The binder, a nanobody, covered a surface built from strands, helices and loops on a HicB-family antitoxin from Lentilactobacillus. This surface mixed aromatic and aliphatic side chains with polar and charged ones.

Target sequence: MKRQKNIVIYPAVFDPDVGGINVTFPDVPEAITFGKNDNDAAYYANDVLGLVLANRKNLPKSSTVKDIKLTDGQYVVMIAVDLDEAKKKIKSPTVRKNTTIPADLDEKAREAGINFSEVLTEALKDKLDE

Starting nanobody: DVQLVESGGGLVQAGGSLRLSCAASGFTSKYAQAYWGRQAPGKGREWVSDIFFLGGNTYYASSVKGRFTISRDNAKNTLYLQMNNLKPEDTALYYCVKPELSGGKVVRVWGQGTQVTVSS

Here is the predicted structure of the unmutated complex.
């Protein structure tokens, strides 16, 4: 029951060609993939959509199917993804960074129980507009 | 300047093993899926194996199931194919394929391939 609230659905455009089916998302341009057939393409569409959106701060709005412009041979497949499950499957690699900060700030932060890695990560995301 | 570079091919006796690598660079999304294919002399291209990014599920052509193992190292942006118990019919140019976005369209980028030759 808890995970019902974190399922998102976006239209995918399936575009067949000689080698298989190319997959794009009008609302999620970073999510691109392909598959050998419809089932394969649907599985990879779910996979890439979850990968791109799982840690996204702001989710894009989902387009209405009837408003998506298609060319001959293309069709829409609605792709649902459970973002909580996608987050569980993602292990972001981390790297160690050596840095220095003012000694008084270091002491205050330690006394407050601040996690330096979390603060640095959040600040970098804000700087990168993520 | 997207690039797929396969390596690890060579000449091997039947029953032997090889490990192929495919290193990807310059792609818009480093998370986009890739797969292994092969082309035997005088034959069409054959899909060999792919792997899901999330969950790590793998899939194989029936001709290689049980003998080949696909894996990936996402930190190195590299796809691997471990080939065991090689047979002469596995002789082929092995290549990886990865999607990329070009001009708003999905294109499939192909590596140049690495030759695997299995002698009897």
């Amino acid at each position: 029951m808890k995970r019902q609230k974190n399922i998102v659905i976006y239209p995918a455009v399936f575009d067949p060609d000689v080698g298989g089916i190319n997959v794009t998302f009008p609302d999620v341009p970073e999510a691109i993939t392909f598959g050998k057939n419809d089932n394969d393409a649907a599985y990879y569409a779910n996979d890439v959509l979850g990968l791109v959106l799982a840690n996204r701060k702001n989710l894009p709005k989902s387009s209405t199917v009837k408003d998506i412009k298609l060319t001959d041979g293309q069709y829409v497949v609605m792709i649902a993804v459970d973002l909580d499950e996608a987050k569980k499957k993602i292990k972001s690699p981390t790297v160690r960074k050596n840095t220095t900060i003012p000694a008084d700030l270091d002491e205050k932060a330690r006394e407050a129980g601040i996690n330096f890695s979390e603060v640095l990560t959040e600040a970098l995301k804000d700087k990168l507009d993520e | 300047d997207v690039q797929l570079v396969e390596s690890g091919g060579g000449l091997v006796q039947a029953g032997g093993s090889l490990r192929l690598s495919c290193a990807a660079s310059g792609f818009t999304s480093k998370y986009a899926q890739a797969y292994w294919g092969r082309q035997a002399p005088g034959k069409g291209r054959e899909w060999v194996s792919d792997i899901f990014f999330l969950g790590g599920n793998t899939y194989y052509a029936s001709s290689v199931k049980g003998r080949f193992t696909i894996s990936r190292d996402n930190a190195k942006n590299t796809l691997y194919l471990q080939m065991n118990n090689l047979k002469p019919e596995d002789t082929a140019l092995y290549y990886c394929v990865k999607p990329e976005l070009s001009g708003g369209k999905v294109v499939r980028v192909w590596g140049q391939g690495t030759q695997v030759t299995v002698s009897s």

All structures and changes in binding described here came from prediction, not from experiment.

Round 1 made the binder substitutions Y31V+V106E. Y31, in CDR1, had rested against target L51, and V106, in CDR3, against target N22, T24 and I32. The predicted effect was neutral, and the starting design was retained. Binder V31 and S29 now met target I32, while E106 kept only N22, so the new packing may have offset what was lost.

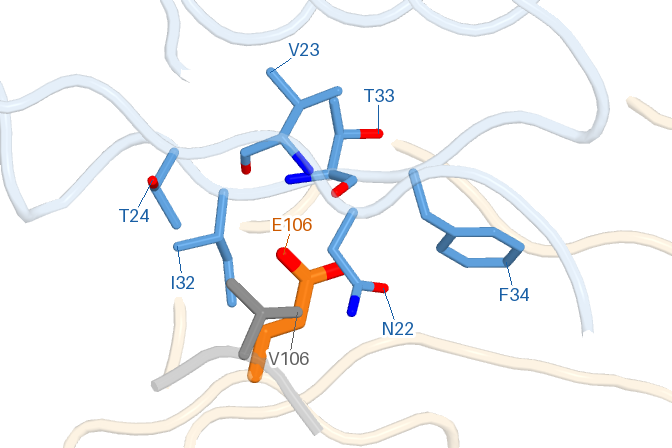
V106E near target N22, T24 and I32, with the old side chain gray, the new one orange and target residues blue. Dashes in these pictures mark polar contacts in a single prediction; the discussion ignores those that don't recur across predictions.

Round 2 tried F53K+V106G. Binder F53, in CDR2, had touched target L51 and hydrogen-bonded through its backbone to D47; V106 had covered target N22, T24 and I32. The variant was about level by the score and was set aside. K53 had no stable partner, G106 only grazed the target, and several contacts with target Y44 and F34 disappeared. The contacts did not explain why this cost so little.

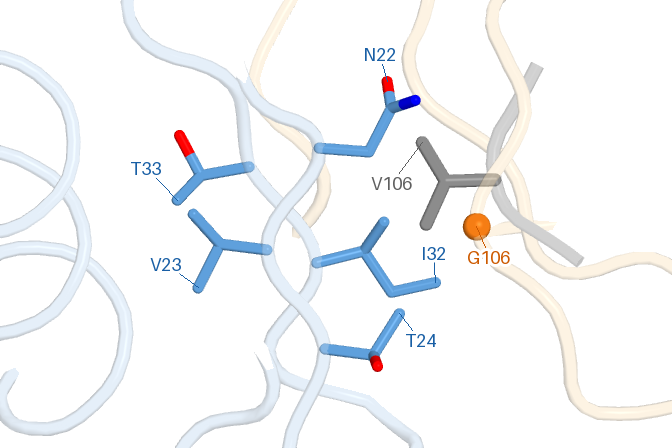
V106G beside target N22, T24 and I32.

In round 3, I51F enlarged a CDR2 residue that had only brushed target Y44. The predicted effect was negative. The complex could not be modelled reliably, so poor accommodation of the larger ring remained only a guess.

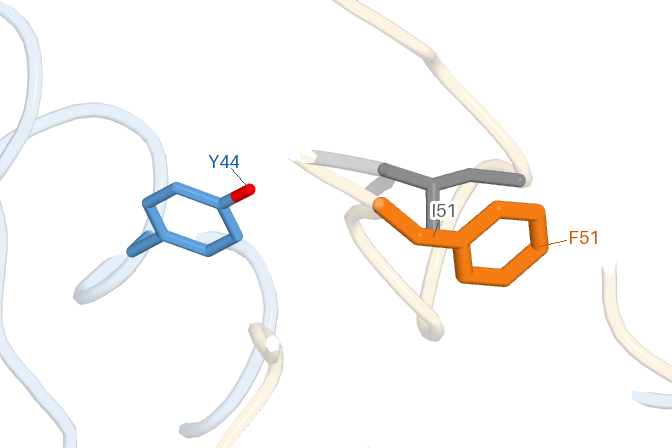
I51F near target Y44, laid onto the earlier design's pose.

Round 4 combined F52V+R108E. Binder F52, in CDR2, had lain against target Y43, Y44 and D47, while R108, in CDR3, had formed a salt bridge with target D17 and touched G19 and F34. The pair was inferior by the score, and its placement was uncertain. Glutamate might have repelled D17, but the two substitutions were not separated.

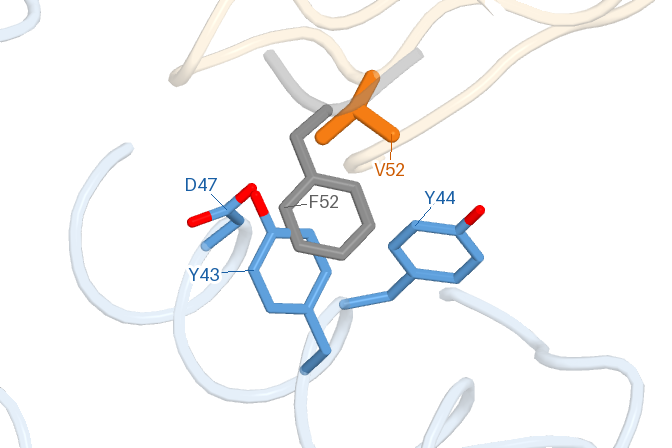
F52V with target Y43, Y44 and D47.

Round 5 replaced that same arginine, the partner of target D17, through R108I alone. The predicted effect was negative. No dependable structure emerged, but isoleucine offered neither charge nor long reach, which suggested that the salt bridge mattered.

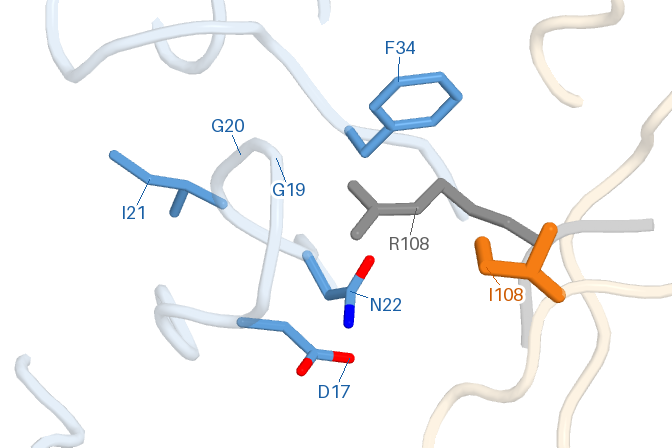
R108I among target D17, G19, N22 and F34.

In round 6, Y31M put a flexible chain in place of the binder ring that had leaned on target L51. By the score, this was inferior to the starting design. With the binding geometry unresolved, the contacts supplied no explanation.

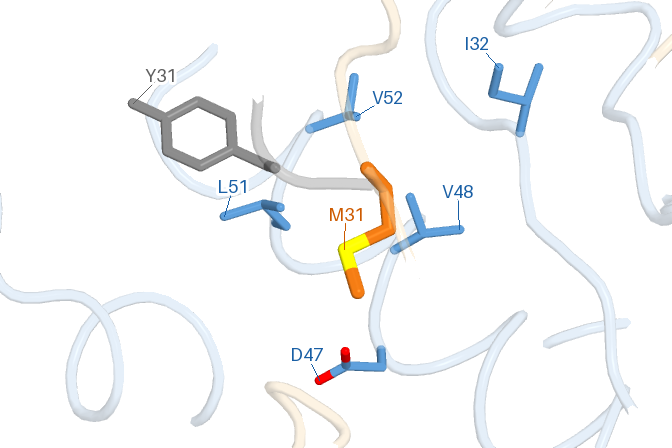
Y31M overlaid on the earlier design's pose, near target I32, L51 and V52.

Round 7 introduced Q33N+N57R. Binder Q33, in CDR1, had hydrogen-bonded to target T33 and touched Y44, whereas N57, in CDR2, had made no lasting contact. The variant was superior by the score and became the best design so far. N33 kept Y44 but lost the hydrogen bond, R57 reached target Y43, and binder R108 added target G20. The long arginine plausibly widened the interface, though neither substitution was tested alone.

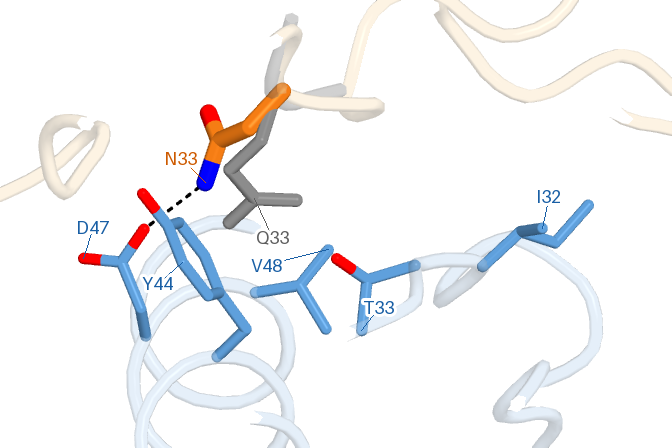
Q33N near target T33 and Y44.

Round 8 applied Y31I+F53G to this new background, where binder Y31 touched target L51 and V52, and F53 also touched L51. The predicted effect was negative. No trustworthy pose was found; removing both rings may have left this hydrophobic patch poorly covered.

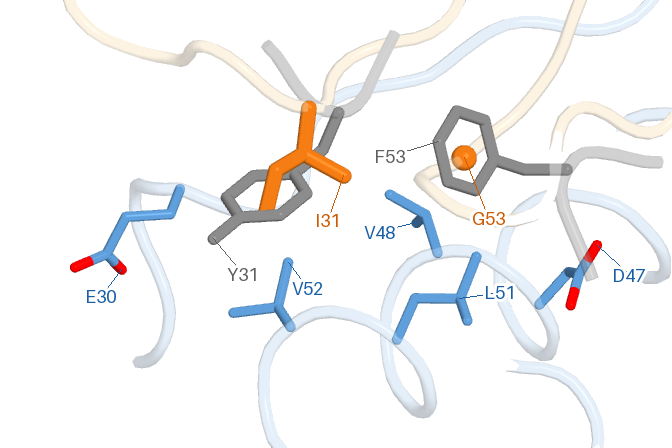
Y31I+F53G around target V48, L51 and V52.

In round 9, Y31W+V106Y enlarged two binder residues, the first facing target L51 and V52, the second facing N22, T24 and I32. The result was far inferior by the score. Crowding at either site was possible, but the model was too uncertain to show it.

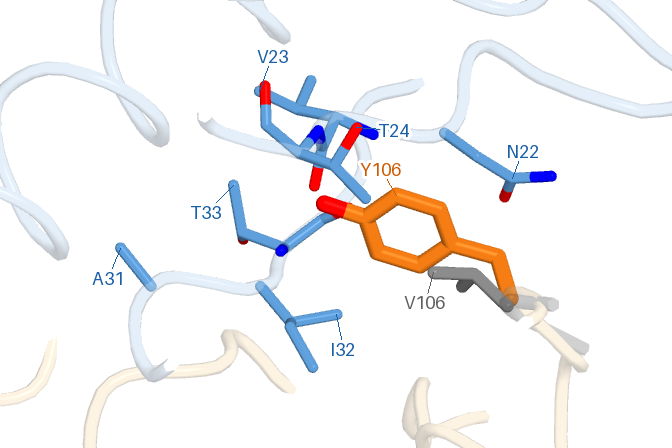
V106Y placed on the earlier design's pose, beside target N22, T24 and I32.

Round 10 tested Y31A, trimming the binder side chain over target L51 and V52 to a methyl group. The predicted effect was negligible, and tyrosine stayed. A31 still touched L51, although it lost V52. The tyrosine side chain apparently brought little net benefit.

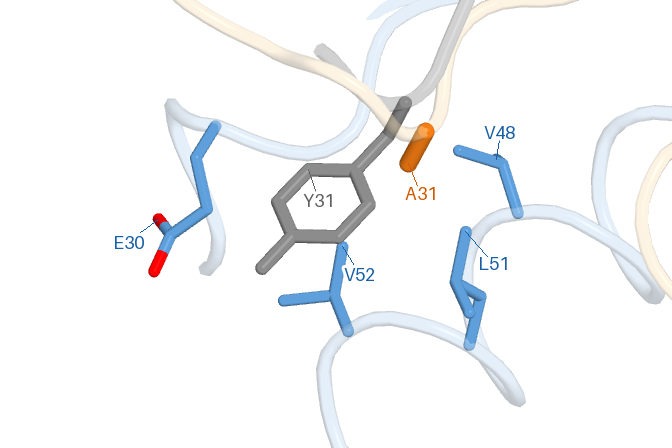
Y31A facing target L51 and V52.

Round 11 made L54R+R108H. Binder L54, in CDR2, had contacted target L51, K89 and I90. R108 had paired with target D17, touched G20 and F34, and hydrogen-bonded to N22 and the backbone of V18 and G19. This variant proved inferior by the score and could not be placed with confidence. Histidine was probably too short and too weakly charged for that network, and R54 may have been repelled by K89.

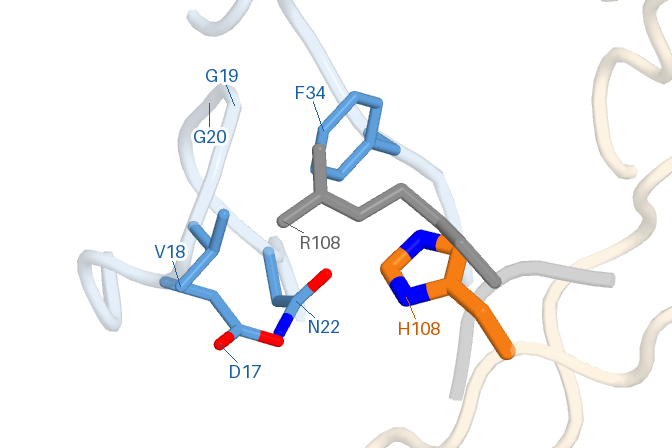
R108H with target D17, V18, G19 and N22.

Round 12 altered CDR2 through D50M+G55N. Binder D50 had packed against and hydrogen-bonded to target Y44, close to the similarly charged D40; G55 had skimmed target K89. The predicted effect was strongly negative. Without a reliable structure, two explanations stayed open: loss of the aspartate's polar interactions, or loss of a loop shape that needed glycine.

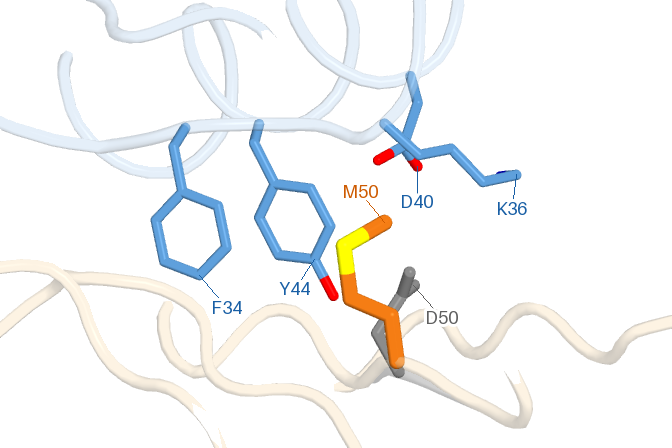
D50M superimposed on the earlier design's pose, with target K36, D40 and Y44.

Round 13 brought Y31F+G56N. Binder Y31 had lain on target L51 and V52, and G56, in CDR2, had no regular target partner. Far superior by the score, this variant became the best design so far. F31 kept both contacts, and N56 lightly touched target K89 and K125. Binder F52 shifted from target Y43 toward V48 and L51, and binder S29 met target I32. Dropping a hydroxyl may have suited the hydrophobic patch, or N56 may have adjusted its loop; their shares were unknown.

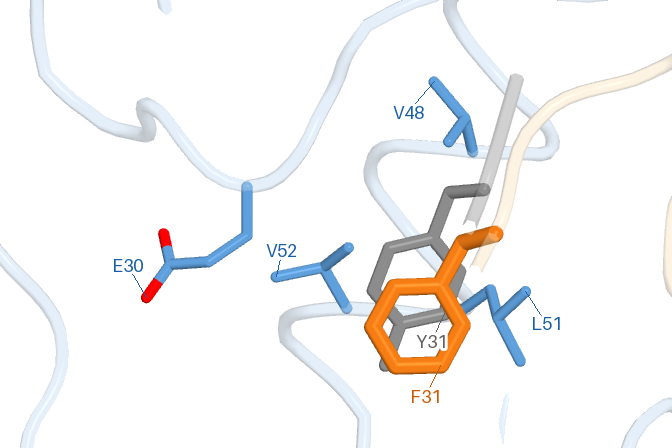
Y31F beside target V48, L51 and V52.

In round 14, Y35R+P99M changed a CDR1 residue and a CDR3 residue that had both pressed against target F34. A large negative effect was predicted. The binding mode became unclear, but exchanging two rigid side chains for flexible ones, one of them charged, might have spoiled the fit around F34.

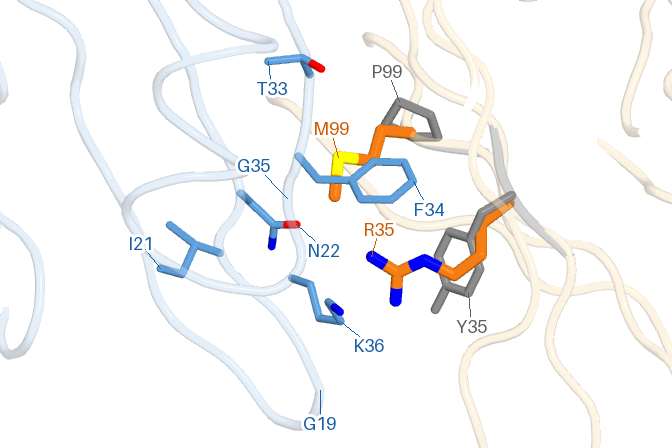
Y35R+P99M laid onto the earlier design's pose, near target T33, F34 and G35.

Round 15 tested F52N, replacing a binder ring that had contacted target Y44, D47, V48 and L51. The predicted effect was positive, and the substitution was carried forward. N52 kept Y44 and hydrogen-bonded to D47, while binder R57 gained a hydrogen bond to Y44. These polar interactions seemingly outweighed the lost packing. The valine tried here earlier could not have offered a side-chain hydrogen bond.

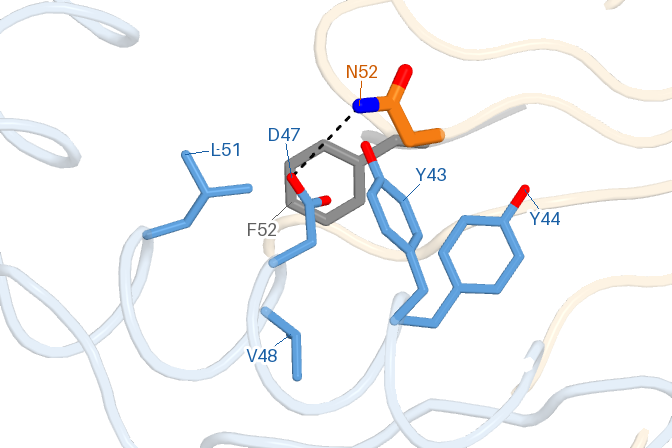
F52N among target Y44, D47, V48 and L51.

Round 16 paired S29L+L54M. Binder S29, in CDR1, had touched target I32, and L54 had spanned target L51 and K89. The variant was inferior by the score. L29 retained I32 and the backbone of binder I51 gained a hydrogen bond to target Y44, but M54 held only L51. Losing K89 may have contributed, although a cost from L29 could not be excluded.

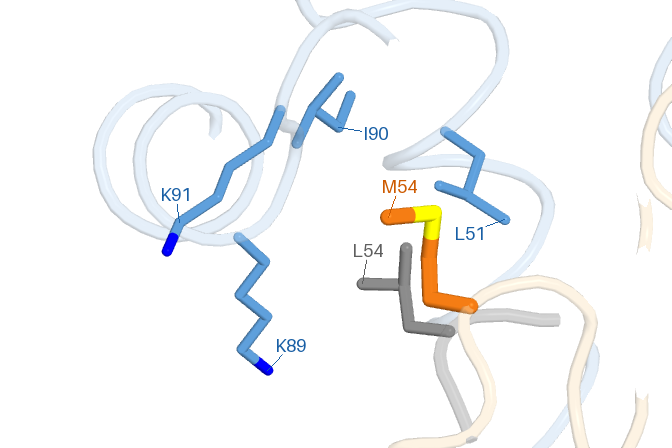
L54M near target L51, K89 and I90.

Round 17 made N33L+V106Y. By then, binder N33 hydrogen-bonded to target T33 and the backbone of F34, and lay against F34 and Y44; V106 still covered target N22, T24 and I32. The predicted effect was strongly negative. L33 kept the packing without the hydrogen bonds, while Y106 added bonds to N22 and the T33 backbone. Binder P99 gained target I32, but R108 lost its D17 salt bridge and G20 contact, and R57 its bond to Y44. The disrupted polar network probably outweighed the gains, with neither substitution isolated as the cause.

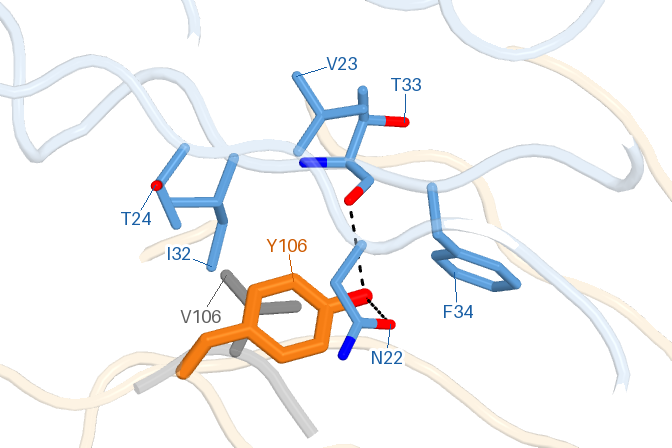
V106Y with target N22, T24, I32 and T33.

The best design overall came from round 15. It carried Y31F+Q33N+F52N+G56N+N57R and was far superior to the start by the score.

Final nanobody: DVQLVESGGGLVQAGGSLRLSCAASGFTSKFANAYWGRQAPGKGREWVSDINFLGNRTYYASSVKGRFTISRDNAKNTLYLQMNNLKPEDTALYYCVKPELSGGKVVRVWGQGTQVTVSS

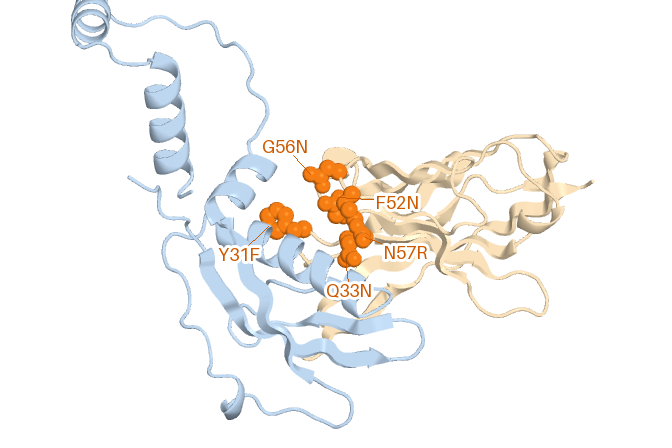
The whole final complex, with the target pale blue, the binder pale orange and side chains that differ from the start as orange spheres.

Taken together, the predictions favored short polar side chains around target Y44: binder N33 bonding to T33 and the F34 backbone, N52 to D47, and D50 to Y44 while also pairing with K36. Two binder arginines supplied further salt bridges in the best model, R57 with target D40 and R108 with D17. Hydrophobic packing completed the interface, with binder F31, F53 and L54 on target L51, binder Y35, W47 and P99 on target F34, and binder L101 and V106 on target I32.

The predictions argued against replacing binder R108, and against methionine at 31 or phenylalanine at 51. Size alone was no guide at 31, where alanine was tolerated. With less certainty, because the substitutions came in pairs, they also favored keeping L54, avoiding tyrosine at 106, and leaving D50 with G55, and Y35 with P99, undisturbed.